# Reading a minibinder interface on a DUF4325 protein

The surface covered by the binder consisted largely of loops, with exposed backbone and a pair of glutamates, beside a helix carrying aromatic and acidic side chains. It belonged to a bacterial DUF4325 domain-containing protein, and the binder was a helical miniprotein of 70 residues. All structures and binding changes here were computed, not measured.

Target sequence: MDNKILVSIANDFSITPGPRSKEEGKFSGEAFRLNILEPKFKEAVEKNKKLVVNLDGVLGYGTSFLEEAFGGLARQYGSEKVLEVLELVSVEEPYFADDIINYIKDASK

Starting binder: MDELARRLRDAIREFGPDSPRGRLATRNLEAYQAIRAAGDESAEARQIVALIRENLPRLEERVAALRAAQ

The two are predicted to dock like this:
């Protein structure tokens, strides 16, 4: 019945996702990737589901945050696999989703 | 006039406060004004302001695109 695993960055992590690493700040791309994004991604792959990440509701995103989280995931699992499983929702500012797709693709270069 | 607050208010006006980007810009303005009103100079507050400043040019690009389409 439900073919999707849902994550909301604003609700499940932070409304201020800016820094890259845990050393630079509390709500980092590294922390999000390790604690939320990767575990949910692995669950989605195992269960043959999509991972839907909702980007709305935050104050904005640091480019370093997005690259660490999503570029980092793609470096580990491959750009093609991540793009196959991942679905992005970004109604407020579609550029954030565009950036993420580019970071994922750049991971295989 | 406070430059950051002015730029955010301009974006809200151009998008409309009930539009998706208008709501985003409104959240930014409210967070910024709360930091200013409290006199908050913490590292956390500075990171929030930096995030707002990093993202504002893209909102302004959309304002410019909207104006060019009229």
């Amino acid at each position: 019945m439900d073919n999707k695993i849902l994550v909301s960055i604003a609700n499940d992590f932070s409304i201020t996702p800016g820094p890259r690493s845990k050393e630079e700040g509390k709500f980092s791309g590294e922390a999000f990737r390790l604690n939320i994004l990767e575990p949910k991604f692995k669950e989605a792959v195992e269960k043959n589901k999509k991972l839907v990440v909702n980007l709305d509701g935050v104050l904005g995103y640091g480019t370093s945050f997005l690259e660490e989280a999503f570029g980092g995931l793609a470096r580990q699992y491959g750009s093609e696999k991540v793009l196959e499983v991942l679905e992005l929702v970004s109604v407020e500012e579609p550029y954030f989703a565009d950036d993420i797709i580019n970071y994922i693709k750049d991971a295989s270069k | 006039m406070d430059e950051l607050a002015r730029r955010l208010r301009d974006a809200i006006r151009e998008f409309g406060p009930d539009s998706p980007r208008g709501r985003l810009a409104t959240r930014n303005l409210e967070a910024y004004q709360a930091i200013r009103a409290a006199g908050d100079e913490s590292a956390e507050a500075r990171q929030i302001v930096a995030l707002i400043r990093e993202n504002l040019p893209r909102l302004e690009e959309r304002v410019a695109a909207l104006r060019a389409a009229q």

Each mutant was made from the best design so far and compared with it. Swaps always refer to the binder.

## 1. R27N

Arg27, on binder helix 2, hydrogen-bonded to the backbone of target Gly57 and Val58 and formed a salt bridge with target Glu92. Predicted affinity following R27N turned out far lower. Asn27 only grazed target Leu59, probably being too short to reach the old partners, and it had no charge to offer the glutamate.

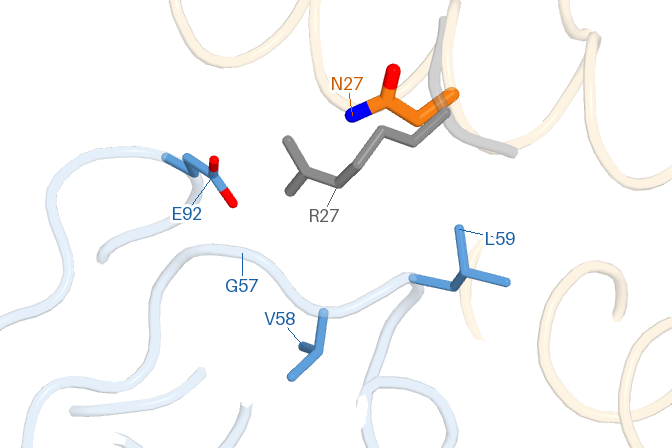
R27N beside target Gly57, Val58, Leu59 and Glu92, with the old side chain gray, the new one orange and target residues blue. Here and below, any dashes link polar atoms that lie close in one sampled model; the description keeps to bonds found in a majority of the models.

## 2. L59I/R62A

On helix 3, binder Leu59 brushed target Glu93, and Arg62 rested against target Tyr95. Carrying L59I/R62A, the modelled complex appeared less stable. Ile59 made no lasting contact and Ala62 only skimmed those two residues, although binder Arg58 gained contact with Glu93. Lost packing against the tyrosine may explain the drop, but neither swap was tested alone.

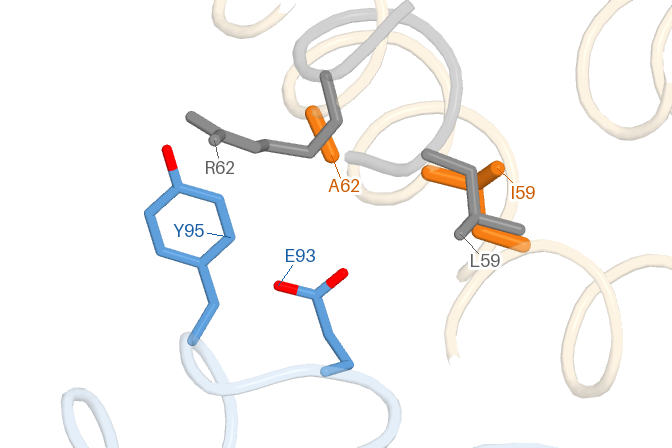
L59I/R62A near target Glu93 and Tyr95.

## 3. R27E/E54Q/R58M

Arg27 paired with target Glu92. On helix 3, Glu54 hydrogen-bonded to target Thr63, while Arg58 lay against target Tyr95 and paired with Asp99. I read R27E/E54Q/R58M as a large predicted loss for binding. The binder could not be placed reliably, plausibly because two salt bridges were removed and a negative charge was introduced near Glu92.

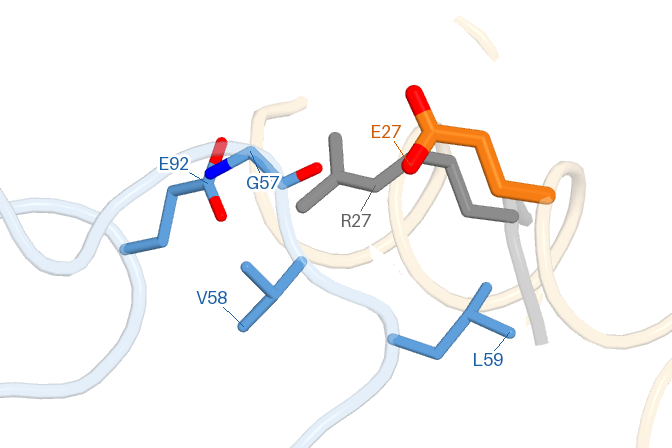
R27E near target Gly57, Val58, Leu59 and Glu92.

## 4. R27N/L51Y/E54Y

Leu51, on helix 3, sat against target Thr16, Gly60 and Tyr61, while Arg27 and Glu54 made their polar contacts. Computed affinity following R27N/L51Y/E54Y turned out much lower. No dependable binding arrangement emerged. R27N had been costly alone, so the effect of the tyrosines remained unknown.

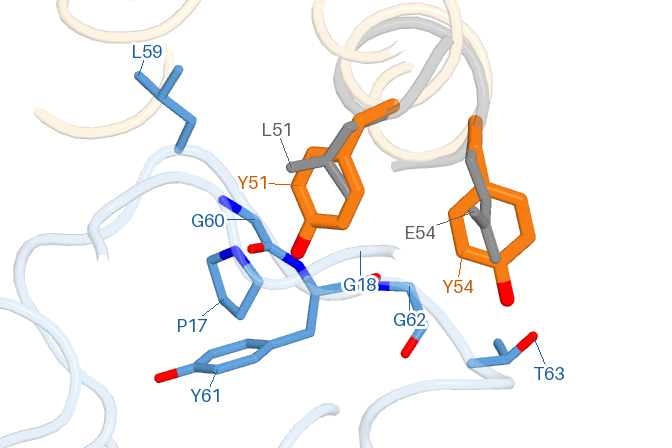
L51Y/E54Y laid onto the earlier design's pose, near target Pro17, Gly60, Tyr61 and Thr63.

## 5. R27Y/N28Y/R62Y

Asn28, on helix 2, hydrogen-bonded to the backbone of target Leu59. Arg27 held the same loop, and Arg62 touched target Tyr95. With R27Y/N28Y/R62Y, the predicted complex appeared far less stable. Its geometry was uncertain, but bulky rings may have been poor substitutes for polar groups fitted to the loop.

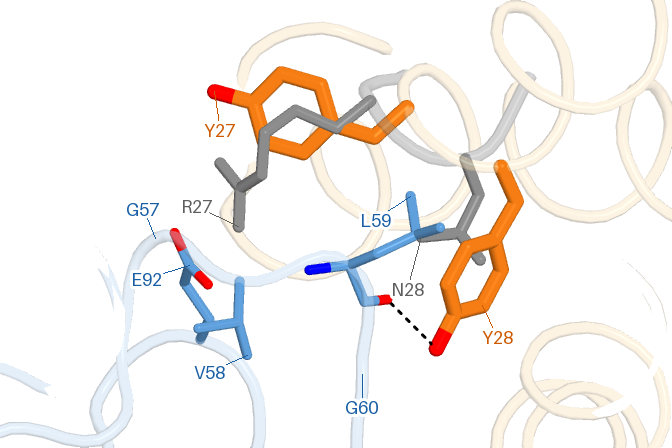
R27Y/N28Y beside target Gly57 to Gly60 and Glu92.

## 6. N28S

Asn28 offered its hydrogen bond to the backbone of target Leu59. As I saw it, N28S was a predicted gain for binding, and the swap was carried forward. Ser28 kept the bond, and binder Ile52 now packed against the same leucine. The smaller side chain may have let the loop settle closer.

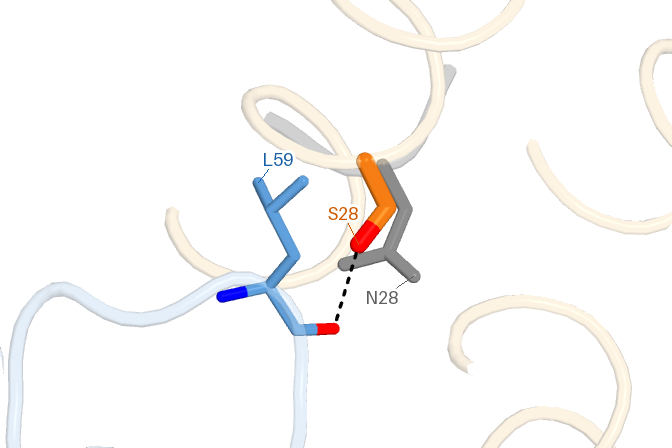
N28S beside target Leu59.

## 7. R58L/L59D/R62K

Arg58 and Arg62 both touched target Tyr95, with Arg58 also bridging to target Asp99, and binder Leu59 grazed target Glu93. Predicted affinity following R58L/L59D/R62K fell sharply. The new contacts could not be established. Removing a positive charge and adding a negative one probably suited this acidic patch poorly.

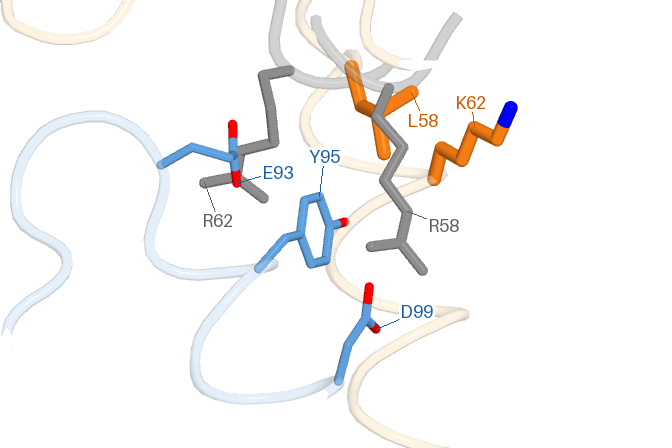
R58L/R62K laid onto the earlier design's pose, near target Glu93, Tyr95 and Asp99.

## 8. N55S/R58Y

Asn55, on helix 3, touched target Gly60 and Phe96 and hydrogen-bonded to the backbone of Tyr61, while Arg58 engaged target Tyr95 and Asp99. Carrying N55S/R58Y, the modelled complex appeared much less stable. It had no clear arrangement. Serine may have been too short for the backbone bond, and tyrosine could not form the salt bridge.

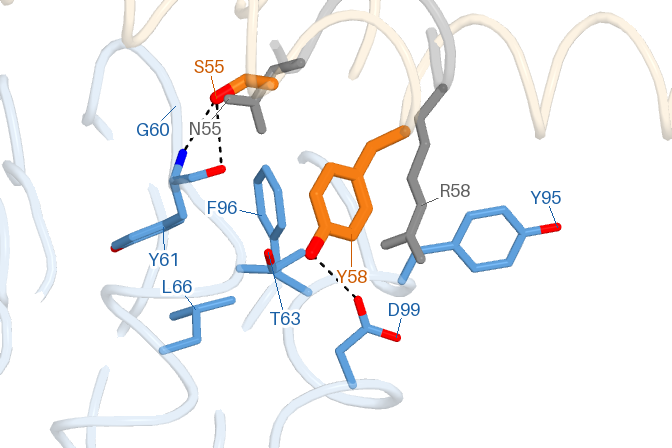
N55S/R58Y near target Gly60, Tyr61, Tyr95, Phe96 and Asp99.

## 9. L24R/Y32H

On helix 2, Leu24 leaned on target Leu59, and Tyr32 had no persistent partner. I counted L24R/Y32H as a predicted gain, and both swaps joined N28S in the best design so far. Arg24 still packed against target Leu59, but also hydrogen-bonded to its backbone and reached target Phe96. His32 stayed out of steady contact. Arginine's hydrocarbon stem and polar tip offered a plausible explanation, though that swap was never isolated.

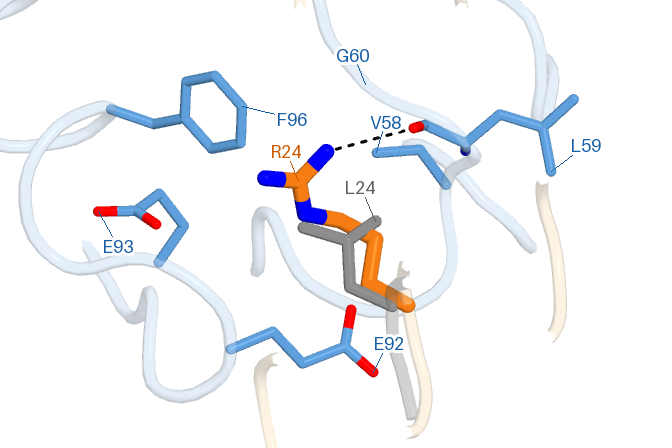
L24R among target Leu59, Glu92, Glu93 and Phe96.

## 10. P20A

Pro20, on helix 2, lay against target Val91 and Glu92. Computed affinity following P20A turned out lower. Ala20 kept only the Glu92 contact, suggesting that the proline ring had supplied useful packing.

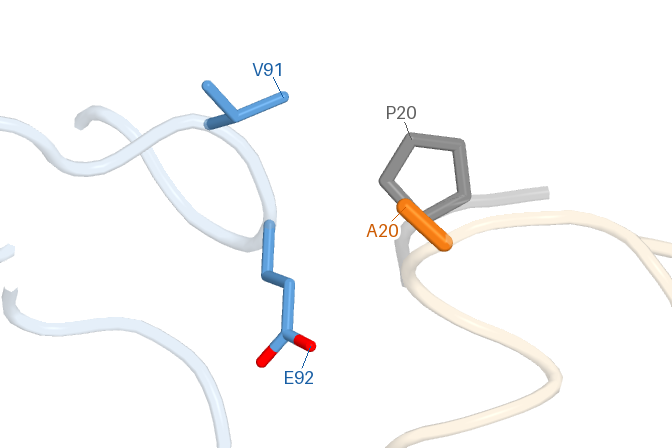
P20A beside target Val91 and Glu92.

## 11. Q33L/A34G/E41T

Gln33 and Ala34 on helix 2, and Glu41 in a binder loop, made no steady target contact. With Q33L/A34G/E41T, the predicted complex appeared far less stable. The binder's placement became uncertain, and contacts did not explain why. Glycine might have weakened the helix.

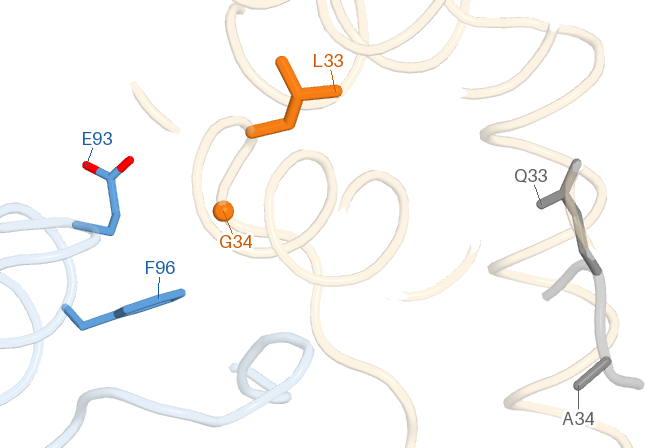
Q33L/A34G laid onto the earlier design's pose, with target Glu93 and Phe96.

## 12. R27H/L59N

Arg27 engaged target Gly57, Val58 and Glu92, whereas binder Leu59 now had no regular partner. To my eye, R27H/L59N was a large predicted loss. No trustworthy pose resulted. Histidine, like the other replacements at position 27, probably lacked arginine's combination of reach and positive charge.

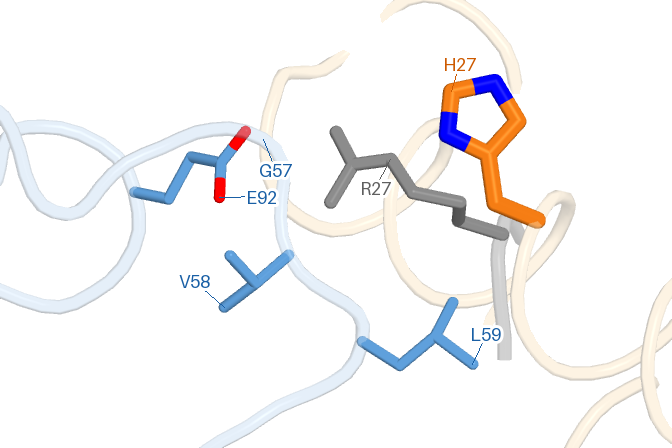
R27H near target Gly57, Val58, Leu59 and Glu92.

## 13. N55E

Asn55 touched target Gly60 and hydrogen-bonded to the backbone of target Tyr61. Predicted affinity following N55E turned out far lower. This single swap left the binding geometry unresolved. Glutamate is longer, charged and normally unable to donate a side-chain hydrogen bond, any of which could have mattered so near the target backbone.

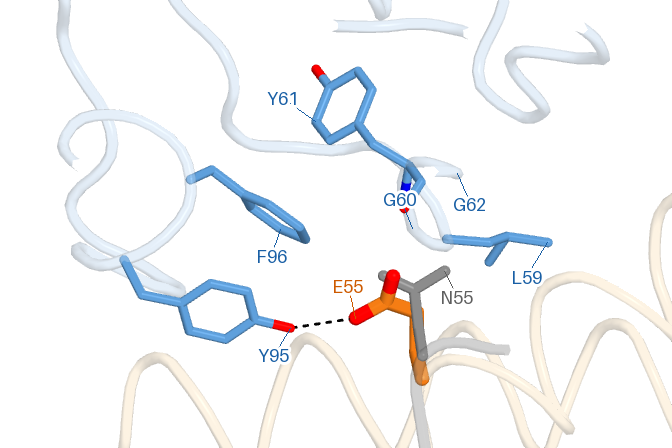
N55E near target Gly60, Tyr61, Tyr95 and Phe96.

## 14. G39R/Q70R

Gly39 lay in a binder loop and Gln70 at the chain's end, neither in steady contact with the target. Carrying G39R/Q70R, the modelled complex appeared much less stable. The binder had no reliable placement, and contacts offered no explanation. The loop may have needed glycine's flexibility.

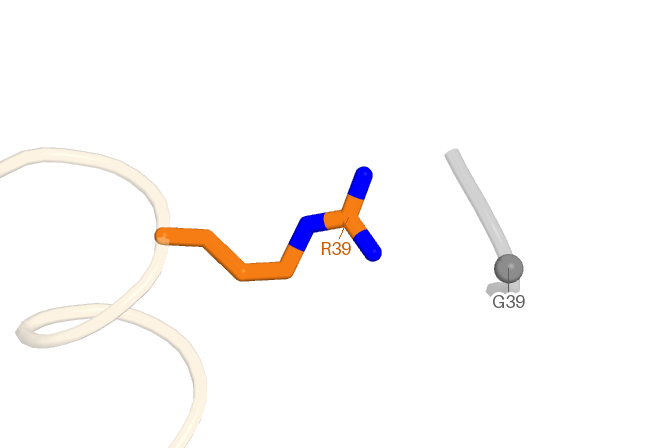
G39R laid onto the earlier design's pose, with no target residue close enough to draw.

## 15. L51F

Leu51 nestled among target Thr16, Pro17, Gly60 and Tyr61. I took L51F as a large predicted loss for binding. Phe51 gained target Gly18 and Leu59 but lost Tyr61. Binder Arg24 and Ser28 both lost their hydrogen bonds to target Leu59, and Arg24 also stopped packing against it. The ring probably wedged that loop away from helix 2.

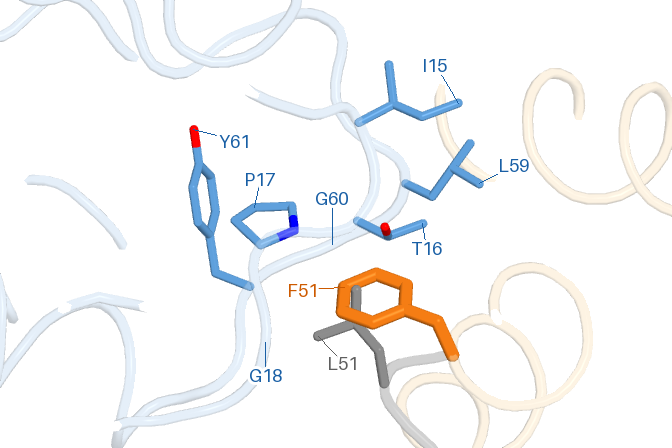
L51F among target Thr16, Pro17, Gly18, Leu59, Gly60 and Tyr61.

## 16. P20K/L51M

Pro20 touched target Val91 and Glu92, and Leu51 sat between the target's Thr16 and Gly60 loops. Computed affinity following P20K/L51M dropped steeply. Lys20 kept only Val91, and Met51 exchanged target Pro17 for Gly18 and Leu59. Binder Gln47 gained target Pro19, but binder Ile52 and Arg62 lost target Leu59 and Tyr95, respectively. Either swap could have shifted the packing.

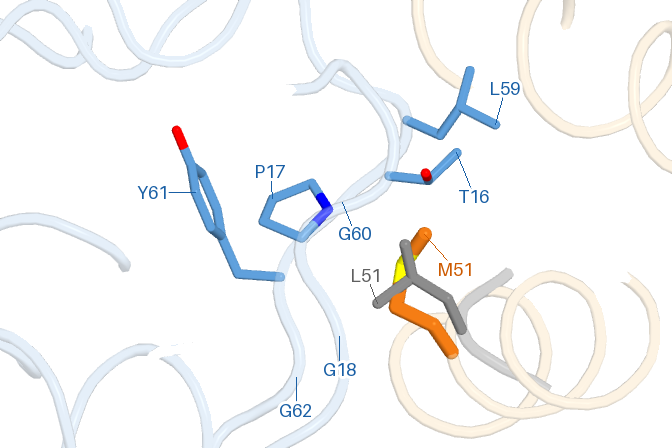
L51M among target Thr16, Pro17, Gly18, Leu59, Gly60 and Tyr61.

## 17. A5E/D10F/I48V

Ala5 and Asp10, on helix 1, had no steady target contacts, while Ile48 on helix 3 touched target Thr16. With A5E/D10F/I48V, the predicted complex appeared more stable, and all three swaps were kept. Val48 still touched Thr16, and Glu5 and Phe10 gained no partners, so the contacts did not explain the improvement.

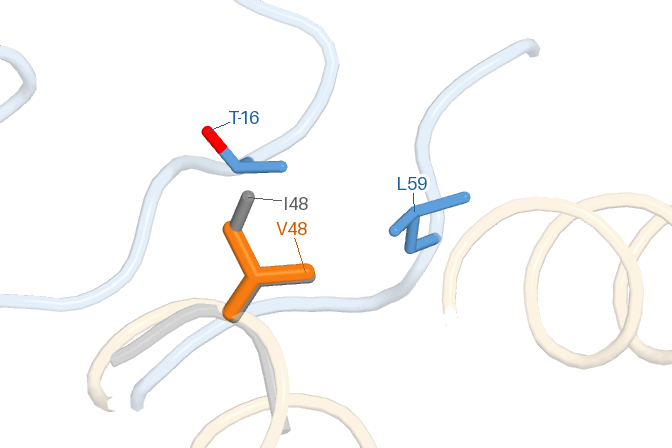
I48V beside target Thr16 and Leu59.

## What the target wanted

The best design overall carried A5E/D10F/L24R/N28S/Y32H/I48V. It was predicted to bind far better than the starting binder, with a confidently modelled interface.

Final binder: MDELERRLRFAIREFGPDSPRGRRATRSLEAHQAIRAAGDESAEARQVVALIRENLPRLEERVAALRAAQ

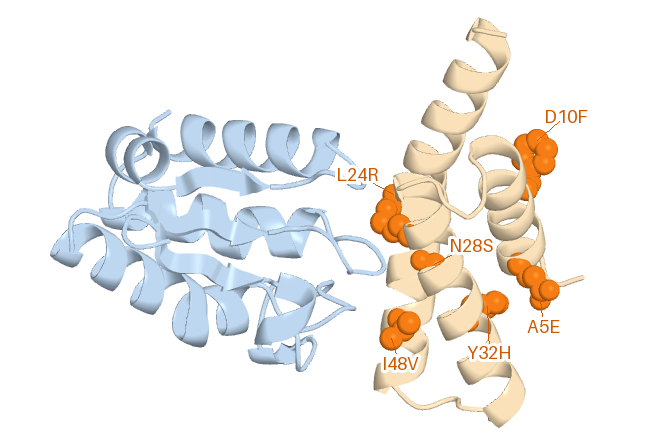
The final complex, with the target pale blue, the binder pale orange and side chains that differ from the start as orange spheres.

The predictions favored hydrogen bonds to the target backbone from Gly57 to Tyr61, with positive charges facing the nearby acids. On binder helix 2, that meant arginine at 27, a small polar serine at 28 and, less certainly, arginine at 24. Binder Arg21, Arg27 and Arg58 paired with target Glu93, Glu92 and Asp99, respectively, and proline was preferred to alanine at binder position 20.

On helix 3, they favored modest aliphatic side chains at 48, 51 and 52, and a neutral amide at 55. Binder Gln47 and Glu54 kept hydrogen bonds to target Glu24 and Thr63, though neither was tested alone.

The clearest things to avoid in the binder were a short neutral residue at 27, an aromatic ring at 51 and glutamate at 55. Every mutant that replaced Arg58 also fared badly in the predictions, always alongside other swaps, and even positions outside the interface could not be assumed safe to change.